Mutations in an antibody Fv against a Mucilaginibacter anti-sigma B factor antagonist

The target is an anti-sigma B factor antagonist from Mucilaginibacter: MINIYKEDDANLLLNLDIQDANMGHADEFKAELTRLFDTHQRKKLILNFAHVQYIDSSFLGALVSVLKYVISFKSDIVLVGLRKDIHNLFALIRLDKVFKIYENFNEALA

The starting binder is an antibody Fv: VH: QVQLQESGPGLVKPSQTLSLTCSFSGFSLSTEGMLVGWIRQPSGKGLEWLAHIEWDDKKFYNPSLKSRLTISKDTSKNQVSLKITSVTAADTAVYFCARGNTPPPAFPSWGQGTLVTVSS VL: DIQMTQSTSSLSASVGDRVTITCRASQSIILYLNWYQQKPGKAVKLLIYWAWDLQSGVPSRFSGSGSGTDYTLTISSLQQEDFATYFCQQALGGTYTFGQGTKLEIK

Folding the sequences together gives this model.
């Protein structure tokens, strides 16, 4: 469900290829994102949500769990491409204070 | 060293307004991410969050008490104030102020609390 | 409103015991869960934040776990100074709700 778009010396750029980021995908997402981090020199992850139309609390929990893991290695997860309604949900529950969020990969790399 | 000290009237009559002040040191409420909150505890009971105010002047209130609460800050004096209108005996409690951050949203530093009794 | 339930109001244990205290949220709180310790005459102390992160100065015998709606505070080997009341607290969305507390007493 996670495809590598690009990798440079400091960043691993990833596309999340699901529309419904829900409980049914949460465990696989956590495992796959963690594996990609561990096998790509623990580079900063830039995760593109452009295809994600729906997200629930189970998937958000998985995302936060991976963030806490990567921070322990002094790395980060940056988000790009959130739909407006999903970005508003992040703001409502204060996840916009936890994640760095940009419009696209180019803005996240600037 | 972070320190917080609550001050209040001790005794308030029913229907009056309870005013509390938190004076603090060791941090500035102008620092990004910083917040100060108020929590109370009736005798022998649990903790109840009342309100908090953030560095950017955003204010959050306990929904069950929102109509009676007003929180404000004076960053130059390192003070946060809470007012509770129309008090009753149910408002008798120890009142704490606490320093927090967002993120993560927690209260790592608390005052010792001040007792307020609402009695006719 | 998110409600927090600590089903055990009082728990008796001996020094050296492994103790667990549980907390349940009325809906998923996405690891926005903190644990506090309260002793008479002392300031309230943050132990665990963000479900399992140990606050600075807190002994490593304290740990947190859980996800979704179910969270646990564990004391791996109880010490004399650990007899206190323990509160969980949700922190999702800029509001806070405490559980009713679990008093840990000497057996």
């Amino acid at each position: 469900m996670i495809n590598i778009y690009k990798e440079d010396d400091a960043n691993l750029l990833l596309n999340l290829d699901i529309q419904d980021a829900n409980m049914g995908h949460a465990d696989e997402f956590k495992a796959e994102l963690t594996r990609l981090f561990d096998t790509h020199q623990r580079k900063k992850l830039i995760l593109n949500f452009a295809h994600v139309q729906y997200i629930d609390s189970s998937f958000l929990g998985a995302l936060v769990s991976v963030l806490k893991y990567v921070i322990s290695f002094k790395s980060d997860i940056v988000l790009v491409g959130l739909r407006k309604d999903i970005h508003n949900l992040f703001a409502l529950i204060r996840l916009d204070k936890v994640f760095k969020i940009y419009e696209n990969f180019n803005e996240a790399l600037a | 060293q972070v320190q917080l000290q609550e001050s209040g009237p001790g005794l308030v009559k029913p229907s009056q307004t309870l005013s509390l002040t938190c004076s603090f040191s060791g941090f500035s409420l102008s620092t990004e991410g910083m917040l100060v909150g108020w929590i109370r505890q009736p005798s022998g009971k649990g903790l109840e969050w009342l309100a908090h105010i953030e560095w950017d002047d955003k204010k959050f209130y306990n929904p069950s008490l929102k109509s009676r609460l007003t929180i404000s800050k004076d960053t130059s004096k390192n003070q946060v104030s809470l007012k509770i209108t129309s008090v009753t005996a149910a408002d008798t409690a120890v009142y704490f102020c606490a320093r927090g951050n967002t993120p993560p949203p927690a209260f790592p530093s608390w005052g010792q609390g001040t007792l307020v009794t609402v009695s006719s | 409103d998110i409600q927090m339930t600590q089903s055990t109001s009082s728990l008796s244990a001996s020094v050296g015991d492994r103790v667990t205290i549980t907390c349940r949220a009325s809906q998923s709180i996405i690891l926005y869960l903190n644990w506090y310790q309260q002793k008479p005459g002392k300031a309230v102390k943050l132990l665990i934040y963000w479900a399992w992160d140990l606050q600075s100065g807190v002994p490593s015998r304290f740990s947190g776990s859980g996800s979704g709606t179910d969270y646990t505070l564990t004391i791996s080997s109880l010490q004399q100074e650990d007899f206190a009341t323990y509160f969980c607290q949700q922190a999702l969305g800029g509001t806070y709700t405490f559980g009713q507390g679990t008093k840990l007493e000497i057996k």

Binder residues carry the label VH or VL, and unlabelled residues belong to the target. Numbering runs sequentially along each chain. All the structures and binding effects described here are computed, and none has been measured.

The site is mostly helical. Leu60, Val64, Ile93, Leu95 and Val98 form a hydrophobic surface, accompanied by the positive charges of Lys68, Lys97 and the loop residue Arg94. In the starting design, VL Ile30, Leu31 and Tyr32 of CDR-L1 lie against the hydrophobic surface. In CDR-L2, VL Trp50, Trp52 and Asp53 gather around Lys68. VH Glu54 forms a salt bridge with Arg94, and VH Phe60 rests against that same arginine.

Each mutant is made from and compared with the template, meaning the best design so far.

The mutant combining VL Leu31Thr, Trp52Gln and Gly94Glu shows a large loss of predicted affinity. In the template, VL Leu31 contacts Val64, VL Trp52 lies against Lys68, and VL Gly94 only grazes Arg94. The mutant cannot be placed reliably on the target, so its new contacts are unknown. Trading two hydrophobic side chains for polar ones is a plausible cost, but the three mutations cannot be judged separately. None is kept.

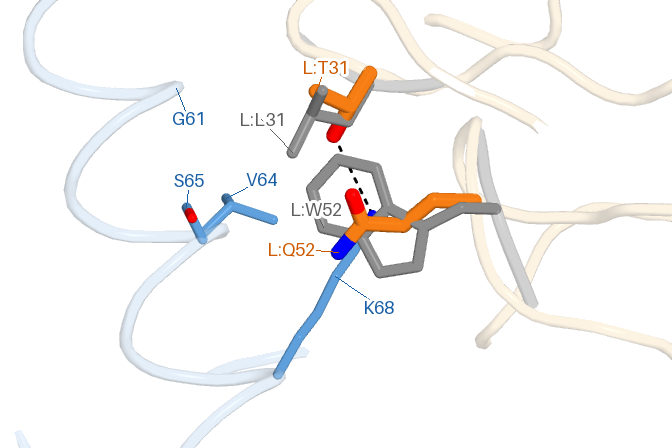
VL Leu31Thr and Trp52Gln are shown near Gly61, Val64, Ser65 and Lys68, with old side chains in gray, new ones in orange and target residues in blue. Here and below, any dashes link polar atoms that lie close in one sampled model; the text counts only contacts that most of the models share.

The predicted effect of VL Trp52Ala on binding is unfavorable. The indole ring that lies against Lys68 is removed, and the modelled complex becomes uncertain. Alanine offers neither a broad surface nor a polar group, so it probably has little means of engaging the lysine. The template stays as it is.

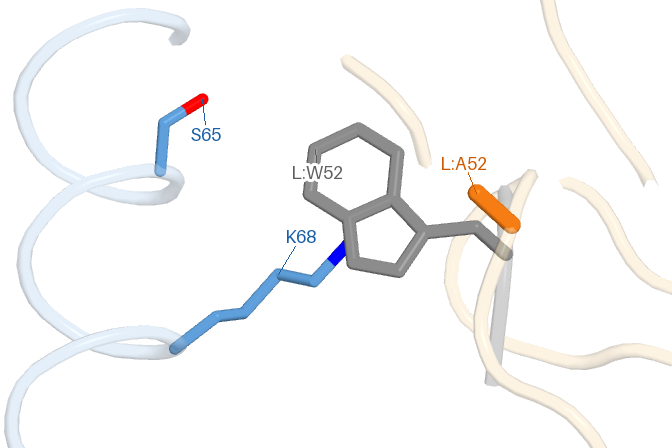
VL Trp52Ala is shown beside the target's Ser65 and Lys68.

Modelling VL Gly93Gln suggests essentially unchanged binding to the target. This CDR-L3 glycine brushes the target's Leu92, Ile93 and Arg94, while the glutamine makes fuller contact with Ile93. There appears to be room for a side chain here, but an added contact need not bring a net benefit. The glycine is retained.

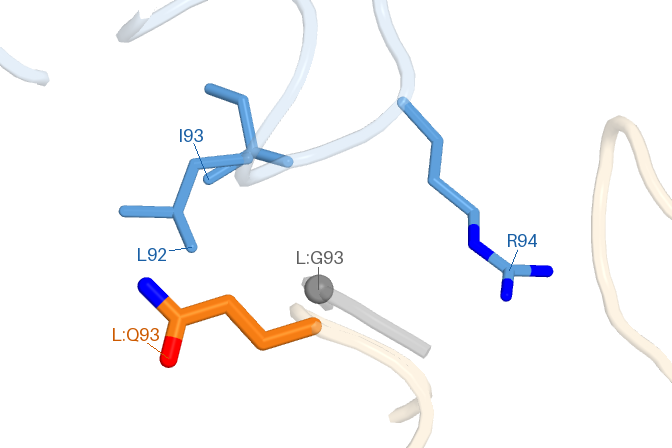
VL Gly93Gln is shown with the target's Leu92, Ile93 and Arg94.

VL Trp52Ser comes out about level with the template in predicted affinity. Where tryptophan presses against Lys68, serine makes a hydrogen bond to it. Compare this with alanine, which is similar in size but lacks the hydroxyl. Together they suggest that bulk is dispensable here as long as some interaction with Lys68 remains. The serine is not carried forward.

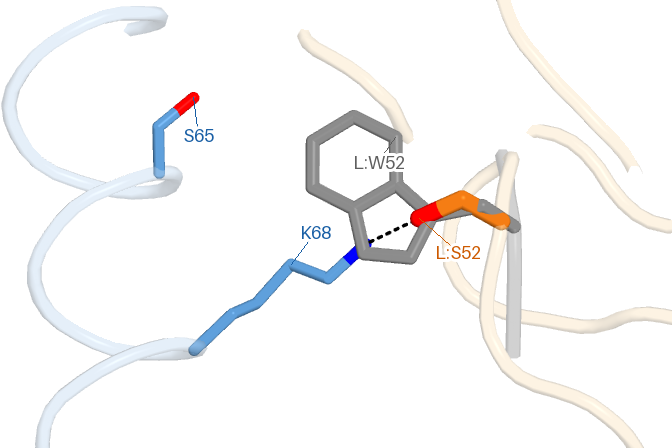
VL Trp52Ser is shown beside the target's Ser65 and Lys68.

For VL Tyr32Phe, the computed effect on binding is strongly favorable. The tyrosine touches Leu95 and makes a hydrogen bond to the backbone of Ile93. Phenylalanine gives up that bond and contacts both Leu95 and Val98. Nearby, VL Ile30 gains contacts with Gly61 and Leu95, and VL Gly93 forms a backbone-to-backbone hydrogen bond with Ile93.

A likely reading is that, without the hydroxyl, the ring settles better into the hydrophobic surface while Ile93 finds another partner. Burying a polar group costs its interactions with water, and a hydrogen bond does not always repay that cost. This mutant becomes the template.

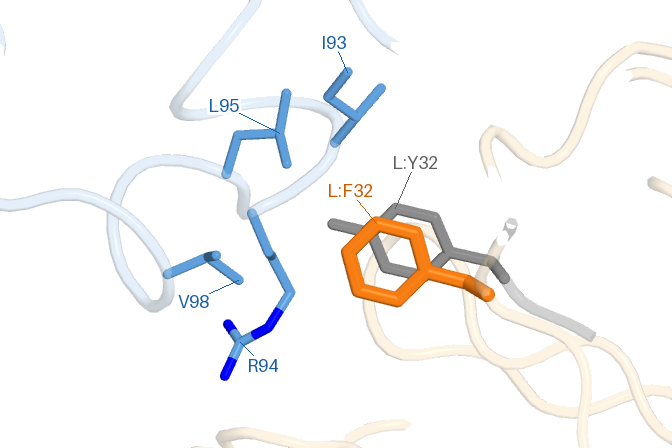
VL Tyr32Phe is shown among the target's Ile93, Arg94, Leu95 and Val98.

The calculation for VL Ile30Phe points to poorer binding. Isoleucine contacts Ser57, Leu60, Gly61 and Leu95. The larger ring loses Ser57 and reaches Val64 and Ile93, and the binder shifts on the target. VH Pro103 now meets Ile71, and VL Ile2 and VL Leu92 meet Arg94, but that arginine loses both its salt bridge to VH Glu54 and its contact with VH Phe60. These losses may outweigh the gains. The template keeps isoleucine.

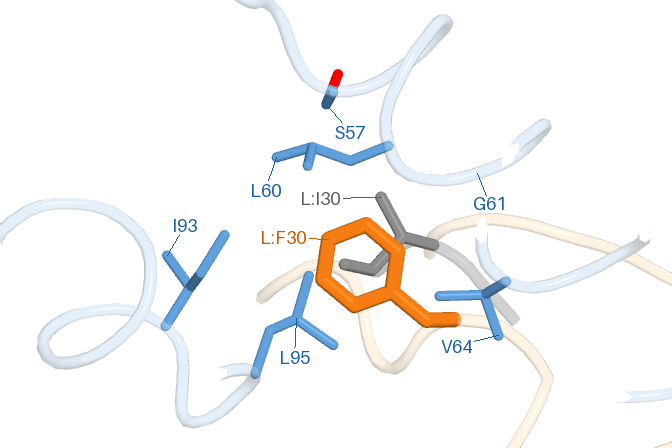
VL Ile30Phe is shown with the target's Ser57, Leu60, Gly61, Val64, Ile93 and Leu95.

Together, VL Ser28Leu, Trp50Phe and Asp53Trp bring a steep fall in predicted affinity. In the template, VL Ser28 hardly reaches Ser57. VL Trp50, however, lies against Val64, Leu67, Lys68, Ile71 and Val98 and has a backbone hydrogen bond to Lys68, while VL Asp53 forms a salt bridge with that lysine. No dependable arrangement emerges for the mutant. Shrinking the ring and removing the charge could both contribute, and all three mutations are set aside.

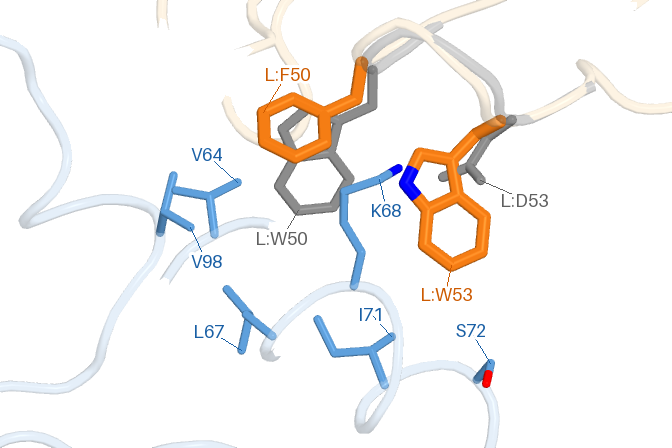
VL Trp50Phe and Asp53Trp are overlaid on the template's pose near the target's Val64, Leu67, Lys68, Ile71, Ser72 and Val98.

The joint effect of VH Ser30Asn, VH Lys58Glu and VL Leu31Gly on binding is predicted to be strongly unfavorable. VH Ser30 has no consistent target contact, VH Lys58 is close to the like charge of Lys97, and VL Leu31 touches Val64, Ser65 and Lys68. Reversing the charge beside Lys97 looks helpful on paper, whereas glycine removes the leucine's whole side chain. The lost leucine is thus a reasonable suspect, but the mutant's placement is uncertain and no mutation is isolated. The template is unchanged.

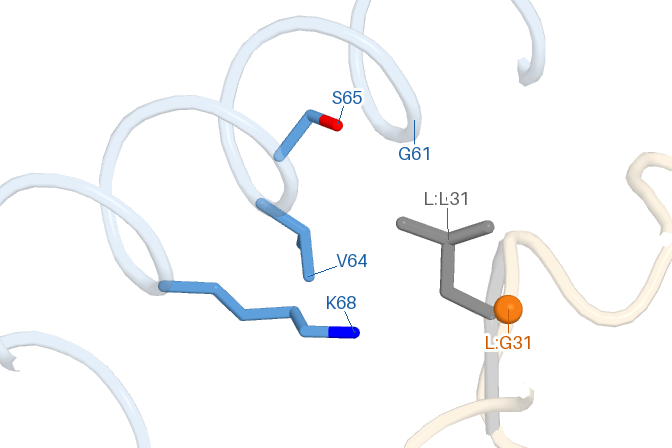
VL Leu31Gly is shown with the target's Gly61, Val64, Ser65 and Lys68.

Modelling VH Pro103Ser suggests better binding to the target. The proline in CDR-H3 touches Lys97 and Val98, while serine keeps only Val98. VL Trp50 also loses its contact with Val64, so the contacts do not explain the gain. Releasing proline's restriction on the backbone may let the loop sit more comfortably. VH Ser103 joins VL Phe32 in the template.

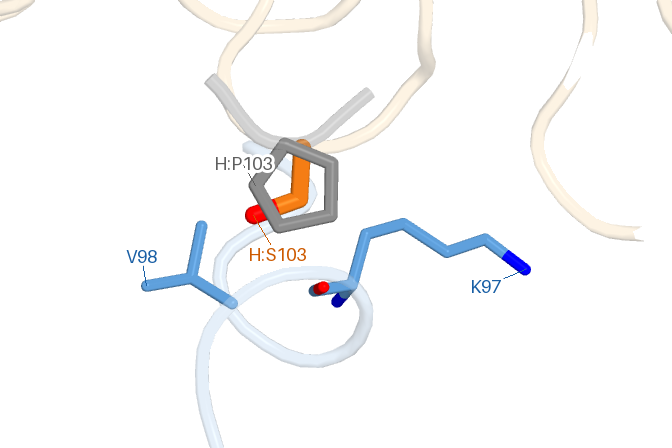
VH Pro103Ser is shown beside the target's Lys97 and Val98.

VH Ser103Met gives a loss of predicted affinity. Methionine keeps the serine's contact with Val98 and adds Lys97. However, neighbouring VH Thr102 loses its own contact with Lys97, and the backbone hydrogen bond between VL Gly93 and Ile93 disappears. The longer side chain seems to disturb the fit elsewhere, and serine stays.

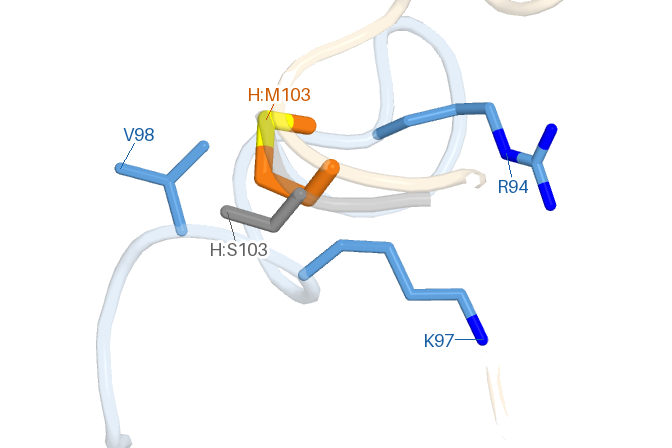
VH Ser103Met is shown beside the target's Arg94, Lys97 and Val98.

The combination of VH Lys58Ile, VH Ser103Lys and VL Trp50Leu has a strongly unfavorable effect on computed binding. VH position 58 is marginal either way, with lysine skimming Arg94 and isoleucine skimming Arg94 and Lys97. VH Lys103 still touches Val98, and adds a hydrogen bond to its backbone and a salt bridge with Asp76. VL Leu50 preserves the tryptophan's interactions with Lys68 but no longer reaches Ile71 or Val98. The new polar contacts may fail to make up for this lost hydrophobic coverage, although the separate effects are unknown. The mutant is dropped.

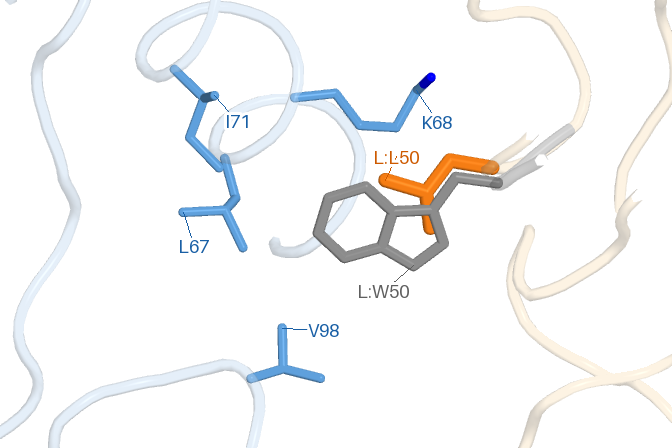
VL Trp50Leu is shown with the target's Leu67, Lys68, Ile71 and Val98.

The calculation for VH Leu35Gly suggests about the same binding as the template. Neither residue makes a lasting target contact from this CDR-H1 position. Elsewhere, VH Ser103 trades Val98 for Lys97 and VL Trp50 picks up Val64 and Leu67. These adjustments bring no clear advantage, and the leucine remains.

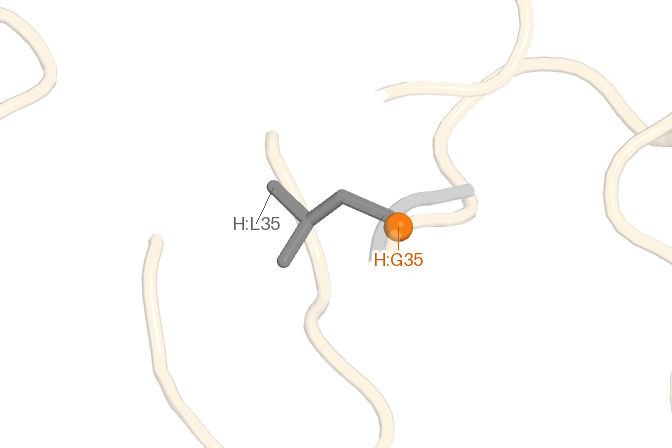
VH Leu35Gly is shown with no target residue close enough to draw.

VL Phe32Ile causes a large drop in predicted affinity. The ring lies against Leu95 and Val98, whereas isoleucine only grazes Leu95, and VL Trp50 also loses Ile71. Hydrophobicity alone seems insufficient here, since the shorter, branched side chain lacks the ring's reach. Phenylalanine is kept.

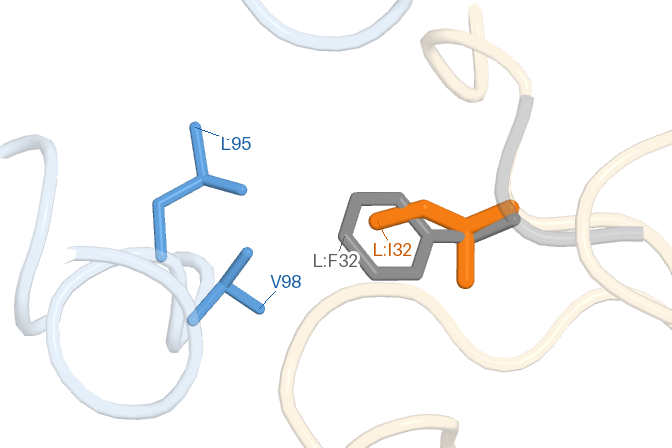
VL Phe32Ile is shown beside the target's Leu95 and Val98.

The combined effect of VH Gly33Asp, VL Trp52Asp and VL Gly94Gln on binding is predicted to be favorable. VH position 33 has no stable target contact before or after. VL Asp52 replaces the ring's contact with Lys68 by a salt bridge, alongside the one from VL Asp53. VL Gln94 lies against Arg94, which the glycine scarcely reaches. A second carboxylate plausibly suits the positive lysine, but the credit cannot be assigned to one mutation. All three enter the template.

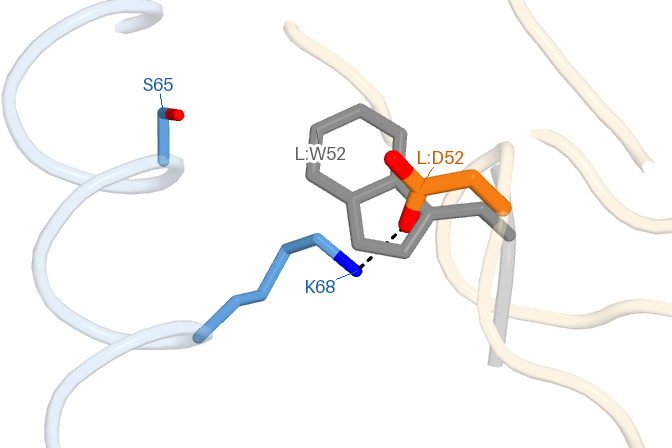
VL Trp52Asp is shown beside the target's Ser65 and Lys68.

Modelling VL Trp50Glu suggests much poorer binding. The tryptophan covers Lys68, Ile71 and Val98, and with glutamate the binder finds no reliable placement. Although an acid might pair with Lys68, this position appears to need a broad hydrophobic surface, consistent with the mutants carrying phenylalanine or leucine here. Tryptophan stays.

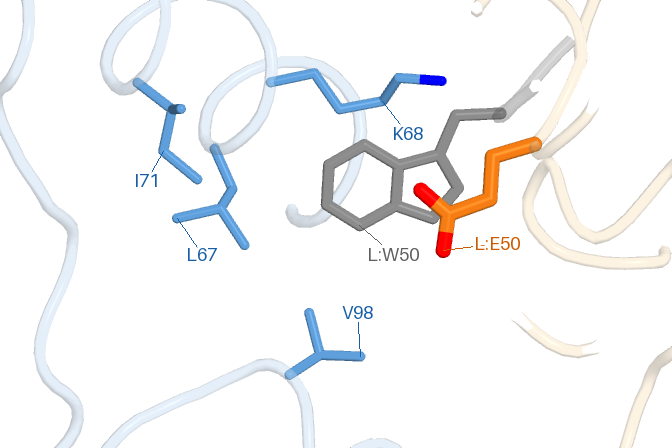
VL Trp50Glu is shown with the target's Leu67, Lys68, Ile71 and Val98.

VH Phe60Glu brings a large loss of predicted affinity. The CDR-H2 phenylalanine rests against Arg94, and glutamate forms a salt bridge with it instead. The arginine already pairs with VH Glu54, so a second acid may add less than the ring's surface provides. The mutation is not kept.

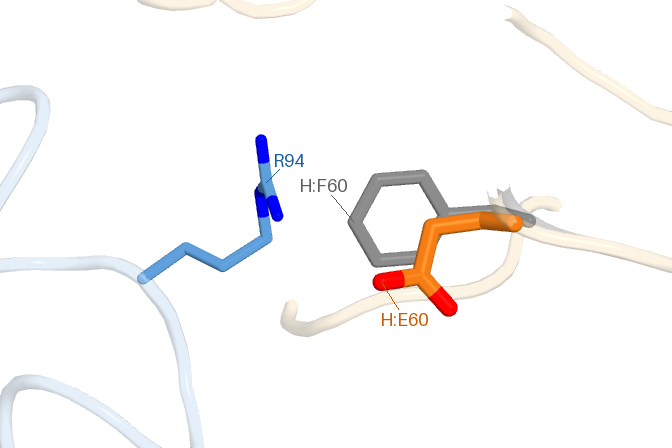
VH Phe60Glu is shown beside the target's Arg94.

The best design overall carries VH Gly33Asp, VH Pro103Ser, VL Tyr32Phe, VL Trp52Asp and VL Gly94Gln. It is predicted to bind far better than the starting design, and its interface is modelled with confidence.

Its sequence is: VH: QVQLQESGPGLVKPSQTLSLTCSFSGFSLSTEDMLVGWIRQPSGKGLEWLAHIEWDDKKFYNPSLKSRLTISKDTSKNQVSLKITSVTAADTAVYFCARGNTSPPAFPSWGQGTLVTVSS VL: DIQMTQSTSSLSASVGDRVTITCRASQSIILFLNWYQQKPGKAVKLLIYWADDLQSGVPSRFSGSGSGTDYTLTISSLQQEDFATYFCQQALGQTYTFGQGTKLEIK

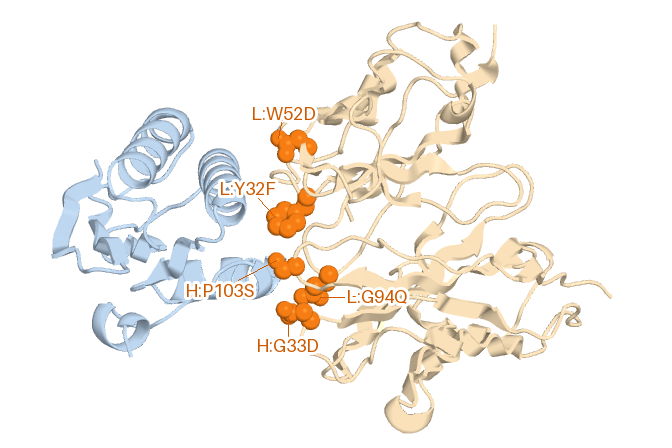
The whole final complex is shown with the target in pale blue, the binder in pale orange and the side chains that differ from the start as orange spheres.

The predictions favor a binder that covers this target's hydrophobic surface with well-fitted nonpolar side chains. VL position 32 prefers phenylalanine to tyrosine or isoleucine, and VL position 30 prefers isoleucine to a larger ring. VL Trp50 and VL Leu31 are best retained, though the evidence for the leucine comes only from combined mutations.

Around that core, the favored design meets Lys68 with VL Asp52 and VL Asp53, and Arg94 with VH Glu54, VH Phe60 and VL Gln94. A small serine suits VH position 103. The predictions argue against alanine at VL position 52, methionine at VH position 103, and exchanging the rings of VL Trp50 or VH Phe60 for acids, even with a positive target residue close by.